Student: A helix arginine stands out at this site, a charged residue beside a patch of leucines and valine. The target is the bacterial ribonuclease VapC: MKILDSDHCIAILRGRLDLQMQVGATEDLAVTSVSVAELMHGANRSQRPADNLARLDVLLAALVILPFDEATARRFGVLKAALEKSGSPLHDMDLQIASIALENNAPLVTHNRRHFSRIENLTREDWLAE

The starting binder is an antibody Fv: VH: EVQLVESGGGLVQPGGSLRLSCAASGFTILLYSMNWVRQAPGKGLEWVSWINLFSDKTYYADSVKGRFTISRDNAKNSLSLQMNSLRDEDTAVYYCARNTLPYRSYGMDVWGQGTTVTVSS VL: DIQMTQSPSSVSASVGDRVTITCRASQGIKNWLAWYQQKPGKAPKFLIYAASRLQSGVPSRFSGSGSGTDFTLTISSLQPEDFATYYCLQLYRSPSTFGGGTKVEIK

Folding the sequences together gives this model.
């Protein structure tokens, strides 16, 4: 299972990313509920919200939606404190996404590699790299 | 009931033109990429053309490039194939077909029954 | 374009026989492979996706396997309704391309 960050979901919605060359047909793809909130906000603010919400619904139906639940919240607290101690703080939304990825033992697919590089044991992929 | 119905086939002379239509019901083509696939008499299946759900990306088989144009009308829930400069080898049954998912297609899961195009001198 | 080579082009078999059809891609396609069944005068029927997963309503005597370049469709015990032509389709890269077909005939 691989977890798509919002940037990859947006690229798919805009027709800028082909999934079949990146993953096999049976690889489970997921998105975090944190990223869903961001995607919903963007679609509701768009110039054509009904069209964009319909297309977003089709994409989300093809993905496993991973919650920010108690287990991931406990991991978030541990991770945030550790990063503060090392002088390498990260924004709460990114830490929530990373905590979900770590708890699910799944790679995070993101173009924002610099922010996530400070997180130990987080596997990362970038399908938007040139 | 999810359904595709092709129309517009017929007999045409070499060099002529024909426009095929495919009407969708039970689903909206707004959300899907769509295909034309043909089968010459006694021959195998040949993919002809594809259009993405945004209509901003199209592909064509080399045998039809420059002569055929795929288009869609989301308001009419229909797919079209404009065929120009027709040749004897374009004689086939033409199917329209829906991909399973727009962002991750596993195959063509809904097919029409086909419309026959005969190109003869 | 990715070329798909099916073999055999035809097979004669009896009811109850095990039938194996192969499909080879000209380059790696992971498991982005579908199988279709077509009877004369009918549209193709979607049989198998992702190389090995049965479409809803397809009998369990059908199975698919393979990854990369080499794929098989197997009918474990041929039934009268299985006499048809079978096609593979790659969905790894546009344009999607079909194999040449394998006709399964009654012996």

How should I read the results?

Tutor: The structures and the direction of each binding change are computed, with no measurement to confirm them. Numbering is sequential along each chain. Binder residues carry VH or VL, and unprefixed residues, like that arginine, Arg55, are the target's.

Initially, VH Leu31 and VH Phe54 lie against Arg55, while VH Tyr103 meets the hydrophobic Ile12, Leu13 and Leu59. VL Trp32 and its neighbours cover the stretch from Gln20 to Thr26. Each round modifies the template, meaning the best design so far.

Student: What happens with VH Y106R and VL R93G?

Tutor: Predicted binding is greatly reduced, so the starting design remains the template. In CDR-H3, VH Tyr106 rests on Ala25 and hydrogen-bonds to its backbone, whereas VL Arg93 only grazes Met21. Losing the ring may be the larger cost, but the variant has no reliable pose to check.

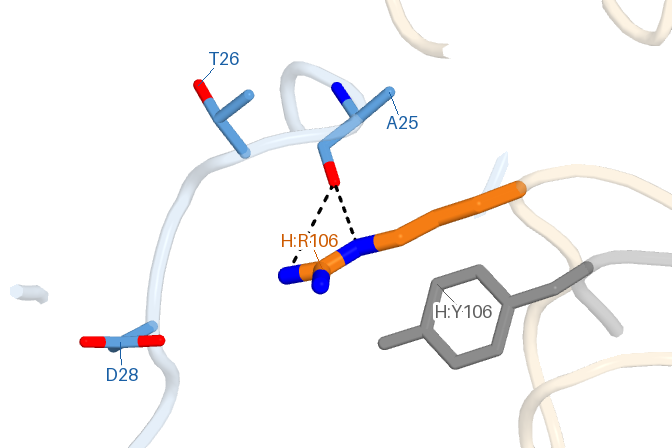
VH Y106R is shown near Ala25 and Thr26, with the old side chain gray, the new one orange and target residues blue. The close-ups each come from a single predicted structure, whose polar contacts are dashed; the text goes by what most predictions agree on, which may be fewer bonds.

Student: How about VH F54L, K57Y and L101I with VL R53Y?

Tutor: That design ranks lower and is dropped. In CDR-H2, VH Leu54 keeps Arg55 but trades Leu13 for Arg14, and VH Tyr57 reaches Gly15. VH Ile101 loses a faint touch on Ala62, while VL Tyr53 meets Thr26 as the arginine does. Less hydrophobic cover on Leu13 is a plausible cause, though it is not isolated.

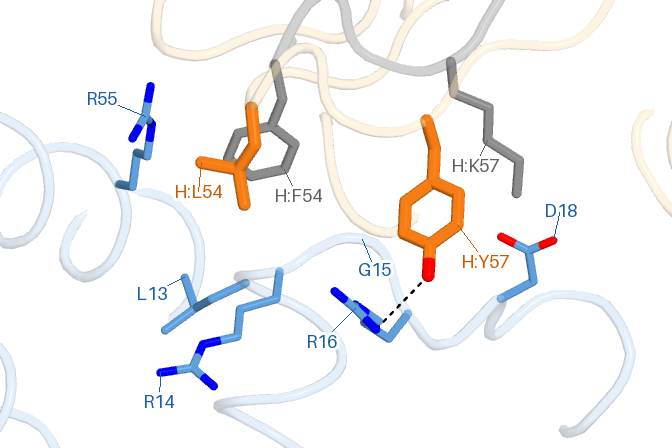
VH F54L and K57Y are shown with Leu13, Arg14, Gly15 and Arg55.

Student: And VH K57N, R104F and S105N with VL S94R?

Tutor: Predicted affinity rises, and this becomes the template. In CDR-H3, VH Phe104 gives up the arginine's hydrogen bonds to the backbone of Gly24, Ala25 and Glu27, but keeps Leu19 and Leu29 and adds Ala62. A ring probably suits those nonpolar neighbours. In CDR-L3, VL Arg94 forms a salt bridge with Asp18, where serine has no lasting contact. VH Asn57 loses a marginal contact with Asp18, and VH Asn105 just brushes Gln20. Elsewhere, VH Leu30 and VH Leu53 engage Arg55. No single substitution can claim the gain.

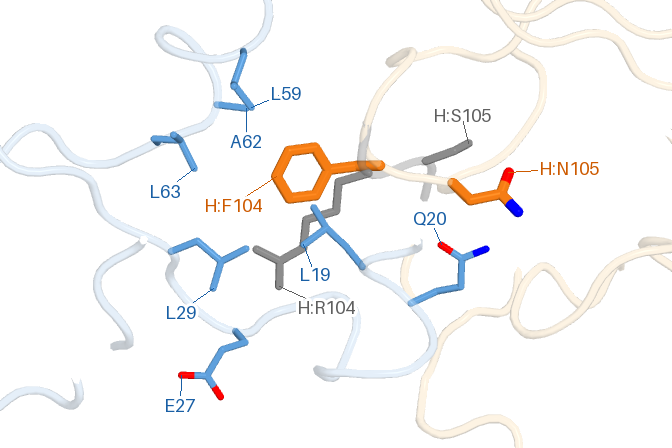
VH R104F and S105N appear beside Leu19, Gln20, Leu29 and Ala62.

Student: What do VH D56N and Y103K do?

Tutor: The variant is predicted to bind far worse, and the template stays. VH Asp56 scarcely reaches Arg14, but VH Tyr103 sits among Ile12, Leu13, Val58 and Leu59 and hydrogen-bonds to the Arg55 backbone. Burying a lysine's charge there is likely costly, although the binder cannot be placed with confidence.

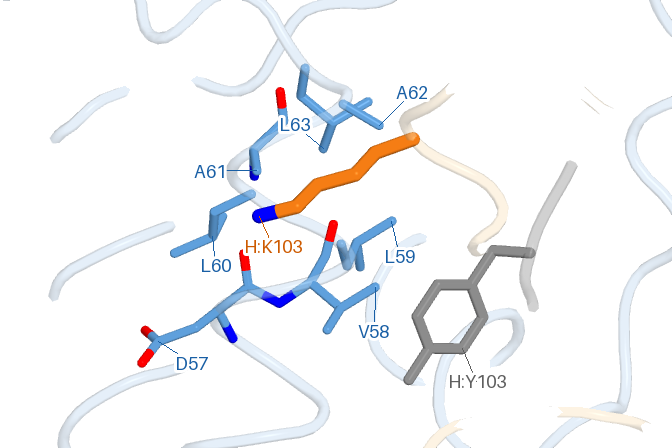
VH Y103K is laid onto the earlier design's pose, near Val58, Leu59 and Ala62.

Student: What about VL W32Y and L91P?

Tutor: Predicted binding is reduced, so neither is kept. In CDR-L1, VL Trp32 hydrogen-bonds to the backbone of Gln20 and Val23. Tyrosine covers the same residues but loses the Gln20 bond. VL Pro91 makes a backbone hydrogen bond to Gln20, which the leucine only skims, and VL Asn31 loses its bond to Thr26. Tryptophan may fit this surface better, or proline may strain CDR-L3.

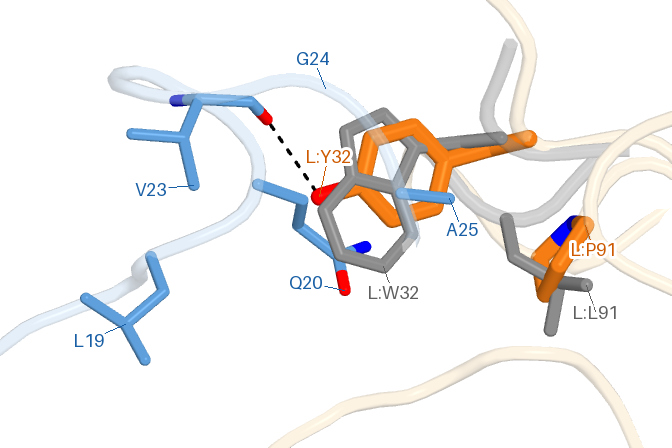
VL W32Y and L91P are drawn with Gln20, Val23, Gly24 and Ala25.

Student: Suppose we take VH F54R, Y103F and F104I with VL N31L?

Tutor: It ranks far lower and is discarded. With no trustworthy pose, only the old contacts offer clues. VH Phe54 lies against Arg14 and Arg55, which could repel another arginine. VH Phe103 lacks the tyrosine's hydroxyl, VH Ile104 removes the ring beside Leu19 and Leu29, and the VL Leu31 side chain cannot hydrogen-bond to Ala25 or Thr26.

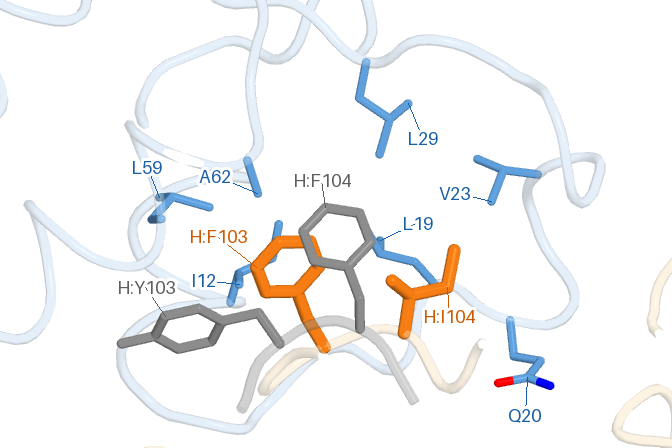
VH Y103F and F104I are shown among Ile12, Leu19, Leu29 and Leu59.

Student: How do VH L53Y and Y106R fare with VL A50D and R93K?

Tutor: Predicted affinity falls sharply, leaving the template as it is. No dependable complex emerges. The VH Tyr106 ring again disappears from Ala25, and VL Asp50 puts a charge where alanine touches that same residue. VH Tyr53 adds bulk beside Arg55, while VL Lys93 alters only a glancing contact with Met21. Both rounds containing VH Y106R fare badly, which is suggestive without isolating it.

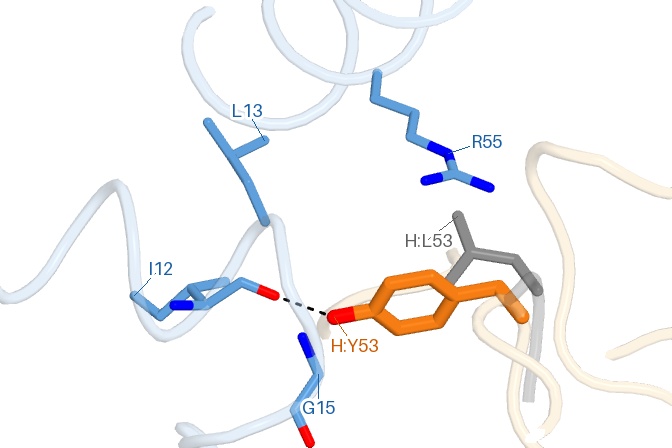
VH L53Y is shown near Ile12, Leu13, Gly15 and Arg55.

Student: And VH Y103V, F104L and Y106N with VL N31D?

Tutor: This one is predicted to bind worse and is set aside. VH Val103 touches Leu59 and Ala62, a smaller footprint than tyrosine's. VH Leu104 leaves Leu19, Leu29 and Ala62, and VH Asn106 loses the backbone bond to Ala25. VL Asp31 keeps its own bond to Ala25 and adds contact with Gly24, but releases Thr26. CDR-H2 gains polar contacts with Arg14 and Gly15, apparently too little to offset shrinking all these CDR-H3 aromatics together.

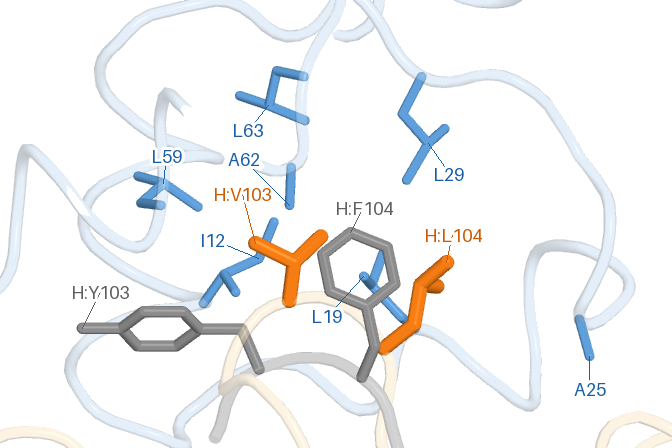
VH Y103V and F104L appear with Leu19, Ala25, Leu29, Leu59 and Ala62.

Student: What comes of VH L30R, L31S and N105S with VL A50T?

Tutor: Predicted binding is much reduced, and none is carried forward. In the template's CDR-H1, VH Leu30 leans on Asp51 and Arg55, and VH Leu31 on Ala54, Arg55 and Val58. Arginine and serine would presumably strip nonpolar cover from that helix. The other substitutions lie by Gln20 and Ala25, but the variant's pose is too uncertain to apportion blame.

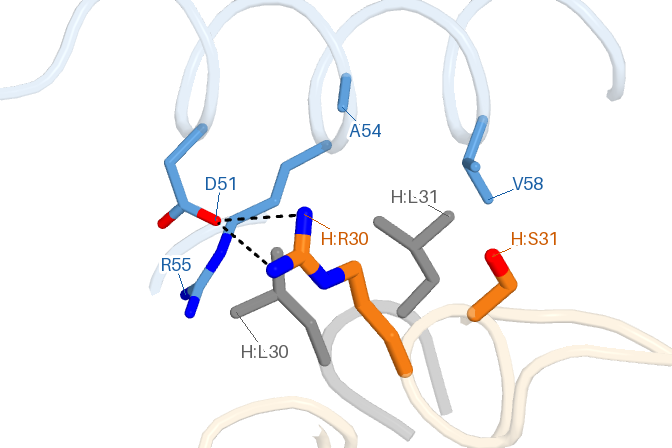
VH L31S and L30R are drawn beside Asp51, Ala54, Arg55 and Val58.

Student: What about VL N31Y and W32S?

Tutor: The pair ranks far lower, so the template holds. Serine cannot replace the broad face of VL Trp32 over Gln20, Gly24 and Ala25, and tyrosine is unlikely to reproduce the short-range hydrogen bonds of VL Asn31. That explanation is an inference, since the variant finds no convincing placement.

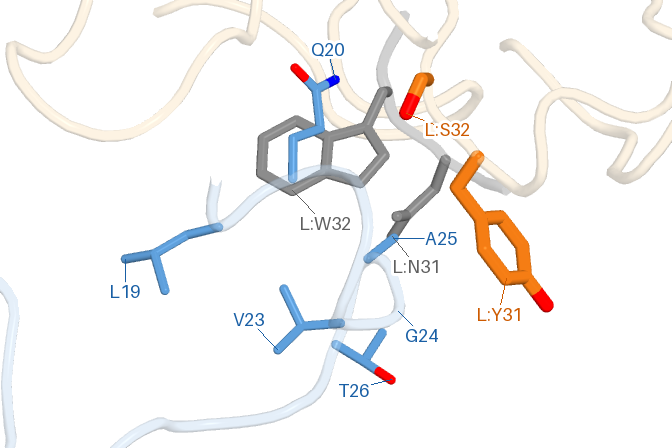
VL W32S and N31Y are shown along Gln20, Val23, Gly24, Ala25 and Thr26.

Student: And VH D56Q with Y103F?

Tutor: Predicted affinity falls, and both are dropped. VH Phe103 keeps the tyrosine's hydrophobic partners but loses its hydrogen bond to the Arg55 backbone. VH Gln56 loses the aspartate's slight contact with Arg14. Perhaps a bulky ring here needs that bond to anchor it, or perhaps the negative charge near Arg14 matters.

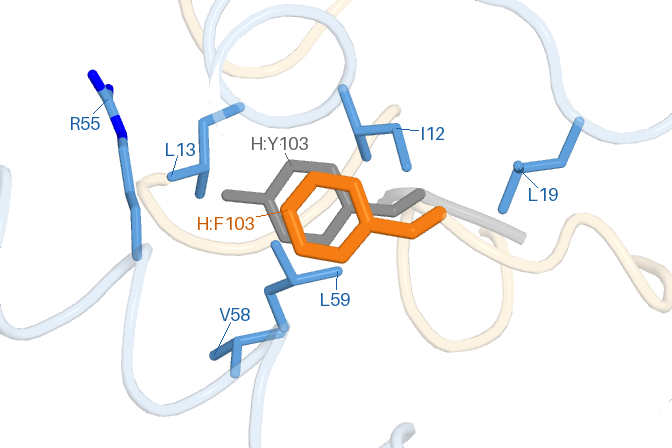
VH Y103F is shown with Ile12, Leu13, Arg55, Val58 and Leu59.

Student: How do VH N99Q and Y103V do with VL N31D and S96W?

Tutor: Predicted binding is improved, making this the new template. VH Val103 gives up Leu13, Val58 and the Arg55 bond, keeps Ile12 and Leu59, and adds Ala62. VL Asp31 again trades Thr26 for Gly24. In CDR-H2, VH Asp56 forms a salt bridge with Arg14, while VH Asn52 and VH Asn57 bond to the backbone of Arg14 and Gly15, respectively. Neither VH position 99 nor VL position 96 contacts the target steadily, before or after.

The earlier valine round shares VL Asp31 and these CDR-H2 gains. Keeping VH Phe104 and VH Tyr106 may make the difference, though VH Gln99 and VL Trp96 could act indirectly.

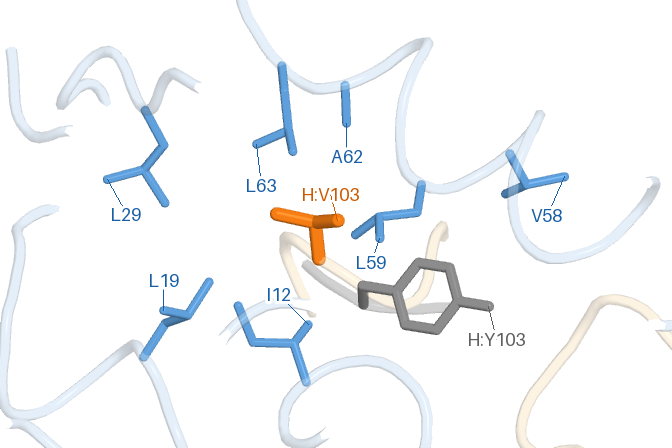
VH Y103V appears among Ile12, Leu19, Leu59, Ala62 and Leu63.

Student: What happens with VH I29F and S55G?

Tutor: The design ranks higher and takes over as the template. These positions, in CDR-H1 and CDR-H2, have no lasting target contact in either form, so direct contacts do not explain the result. Elsewhere, VH Val103 gains Leu63 and VH Phe104 gains Val23, possibly because the loops settle differently.

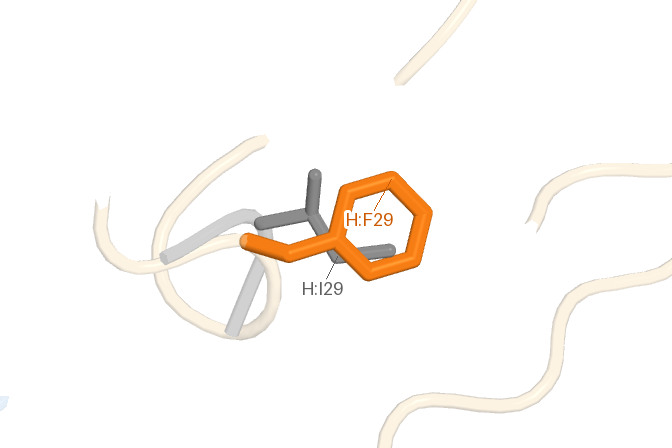
VH I29F is shown with no target residue close enough to draw.

Student: And VH L30D and L53W with VL W32Y and W96L?

Tutor: It is predicted to bind worse and is not kept. VH Asp30 replaces leucine's packing on Asp51 with a nearby like charge. VH Trp53 reaches Leu13, but VH Phe54 loses Leu13 and Arg14, and VH Asn52 loses its bond to Arg14, which suggests crowding. VL Tyr32 again lacks the Gln20 backbone bond, and VL Leu96 loses a light touch on Gln20. Any of these could contribute.

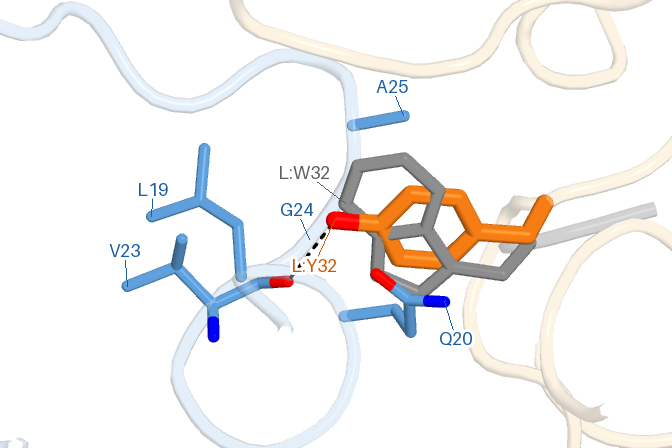
VL W32Y is drawn with Gln20, Val23, Gly24 and Ala25.

Student: Which design comes out best overall?

Tutor: The one carrying VH I29F, S55G, K57N, N99Q, Y103V, R104F and S105N with VL N31D, S94R and S96W. It ranks far higher than the start, and its interface is predicted with confidence. Its sequence is: VH: EVQLVESGGGLVQPGGSLRLSCAASGFTFLLYSMNWVRQAPGKGLEWVSWINLFGDNTYYADSVKGRFTISRDNAKNSLSLQMNSLRDEDTAVYYCARQTLPVFNYGMDVWGQGTTVTVSS VL: DIQMTQSPSSVSASVGDRVTITCRASQGIKDWLAWYQQKPGKAPKFLIYAASRLQSGVPSRFSGSGSGTDFTLTISSLQPEDFATYYCLQLYRRPWTFGGGTKVEIK

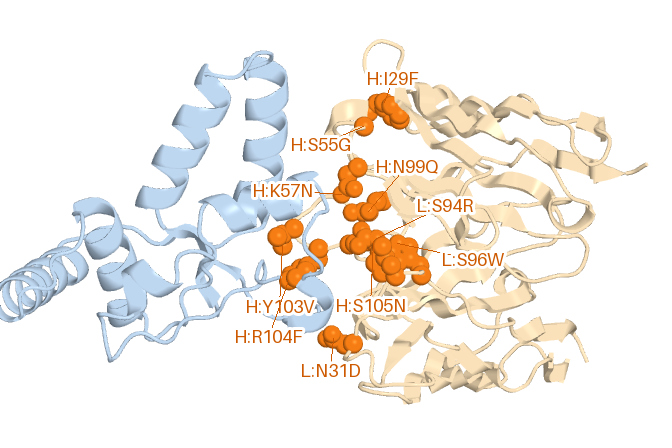
The whole final complex shows the target in pale blue and the binder in pale orange, with side chains that differ from the start as orange spheres.

Student: So what does this target want from a binder?

Tutor: The substitutions come in groups, so individual preferences are inferred. The predictions favor a hydrophobic CDR-H3 tip, with VH Val103 against Ile12, Leu59, Ala62 and Leu63, and an aromatic VH Phe104 against Leu19, Val23 and Leu29. Around Arg55, they favor nonpolar side chains: leucines at VH 30, 31 and 53, and VH Phe54. From Gln20 to Ala25, they favor rings that also hydrogen-bond to the backbone, namely VL Trp32 and VH Tyr106. Complementary charges complete the modelled interface, with VH Asp56 at Arg14 and VL Arg94 at Asp18.

They disfavor a charge at VH 103, like charges beside Asp51 or the target's arginines, and smaller replacements for VL Trp32, VH Phe104 or VH Tyr106.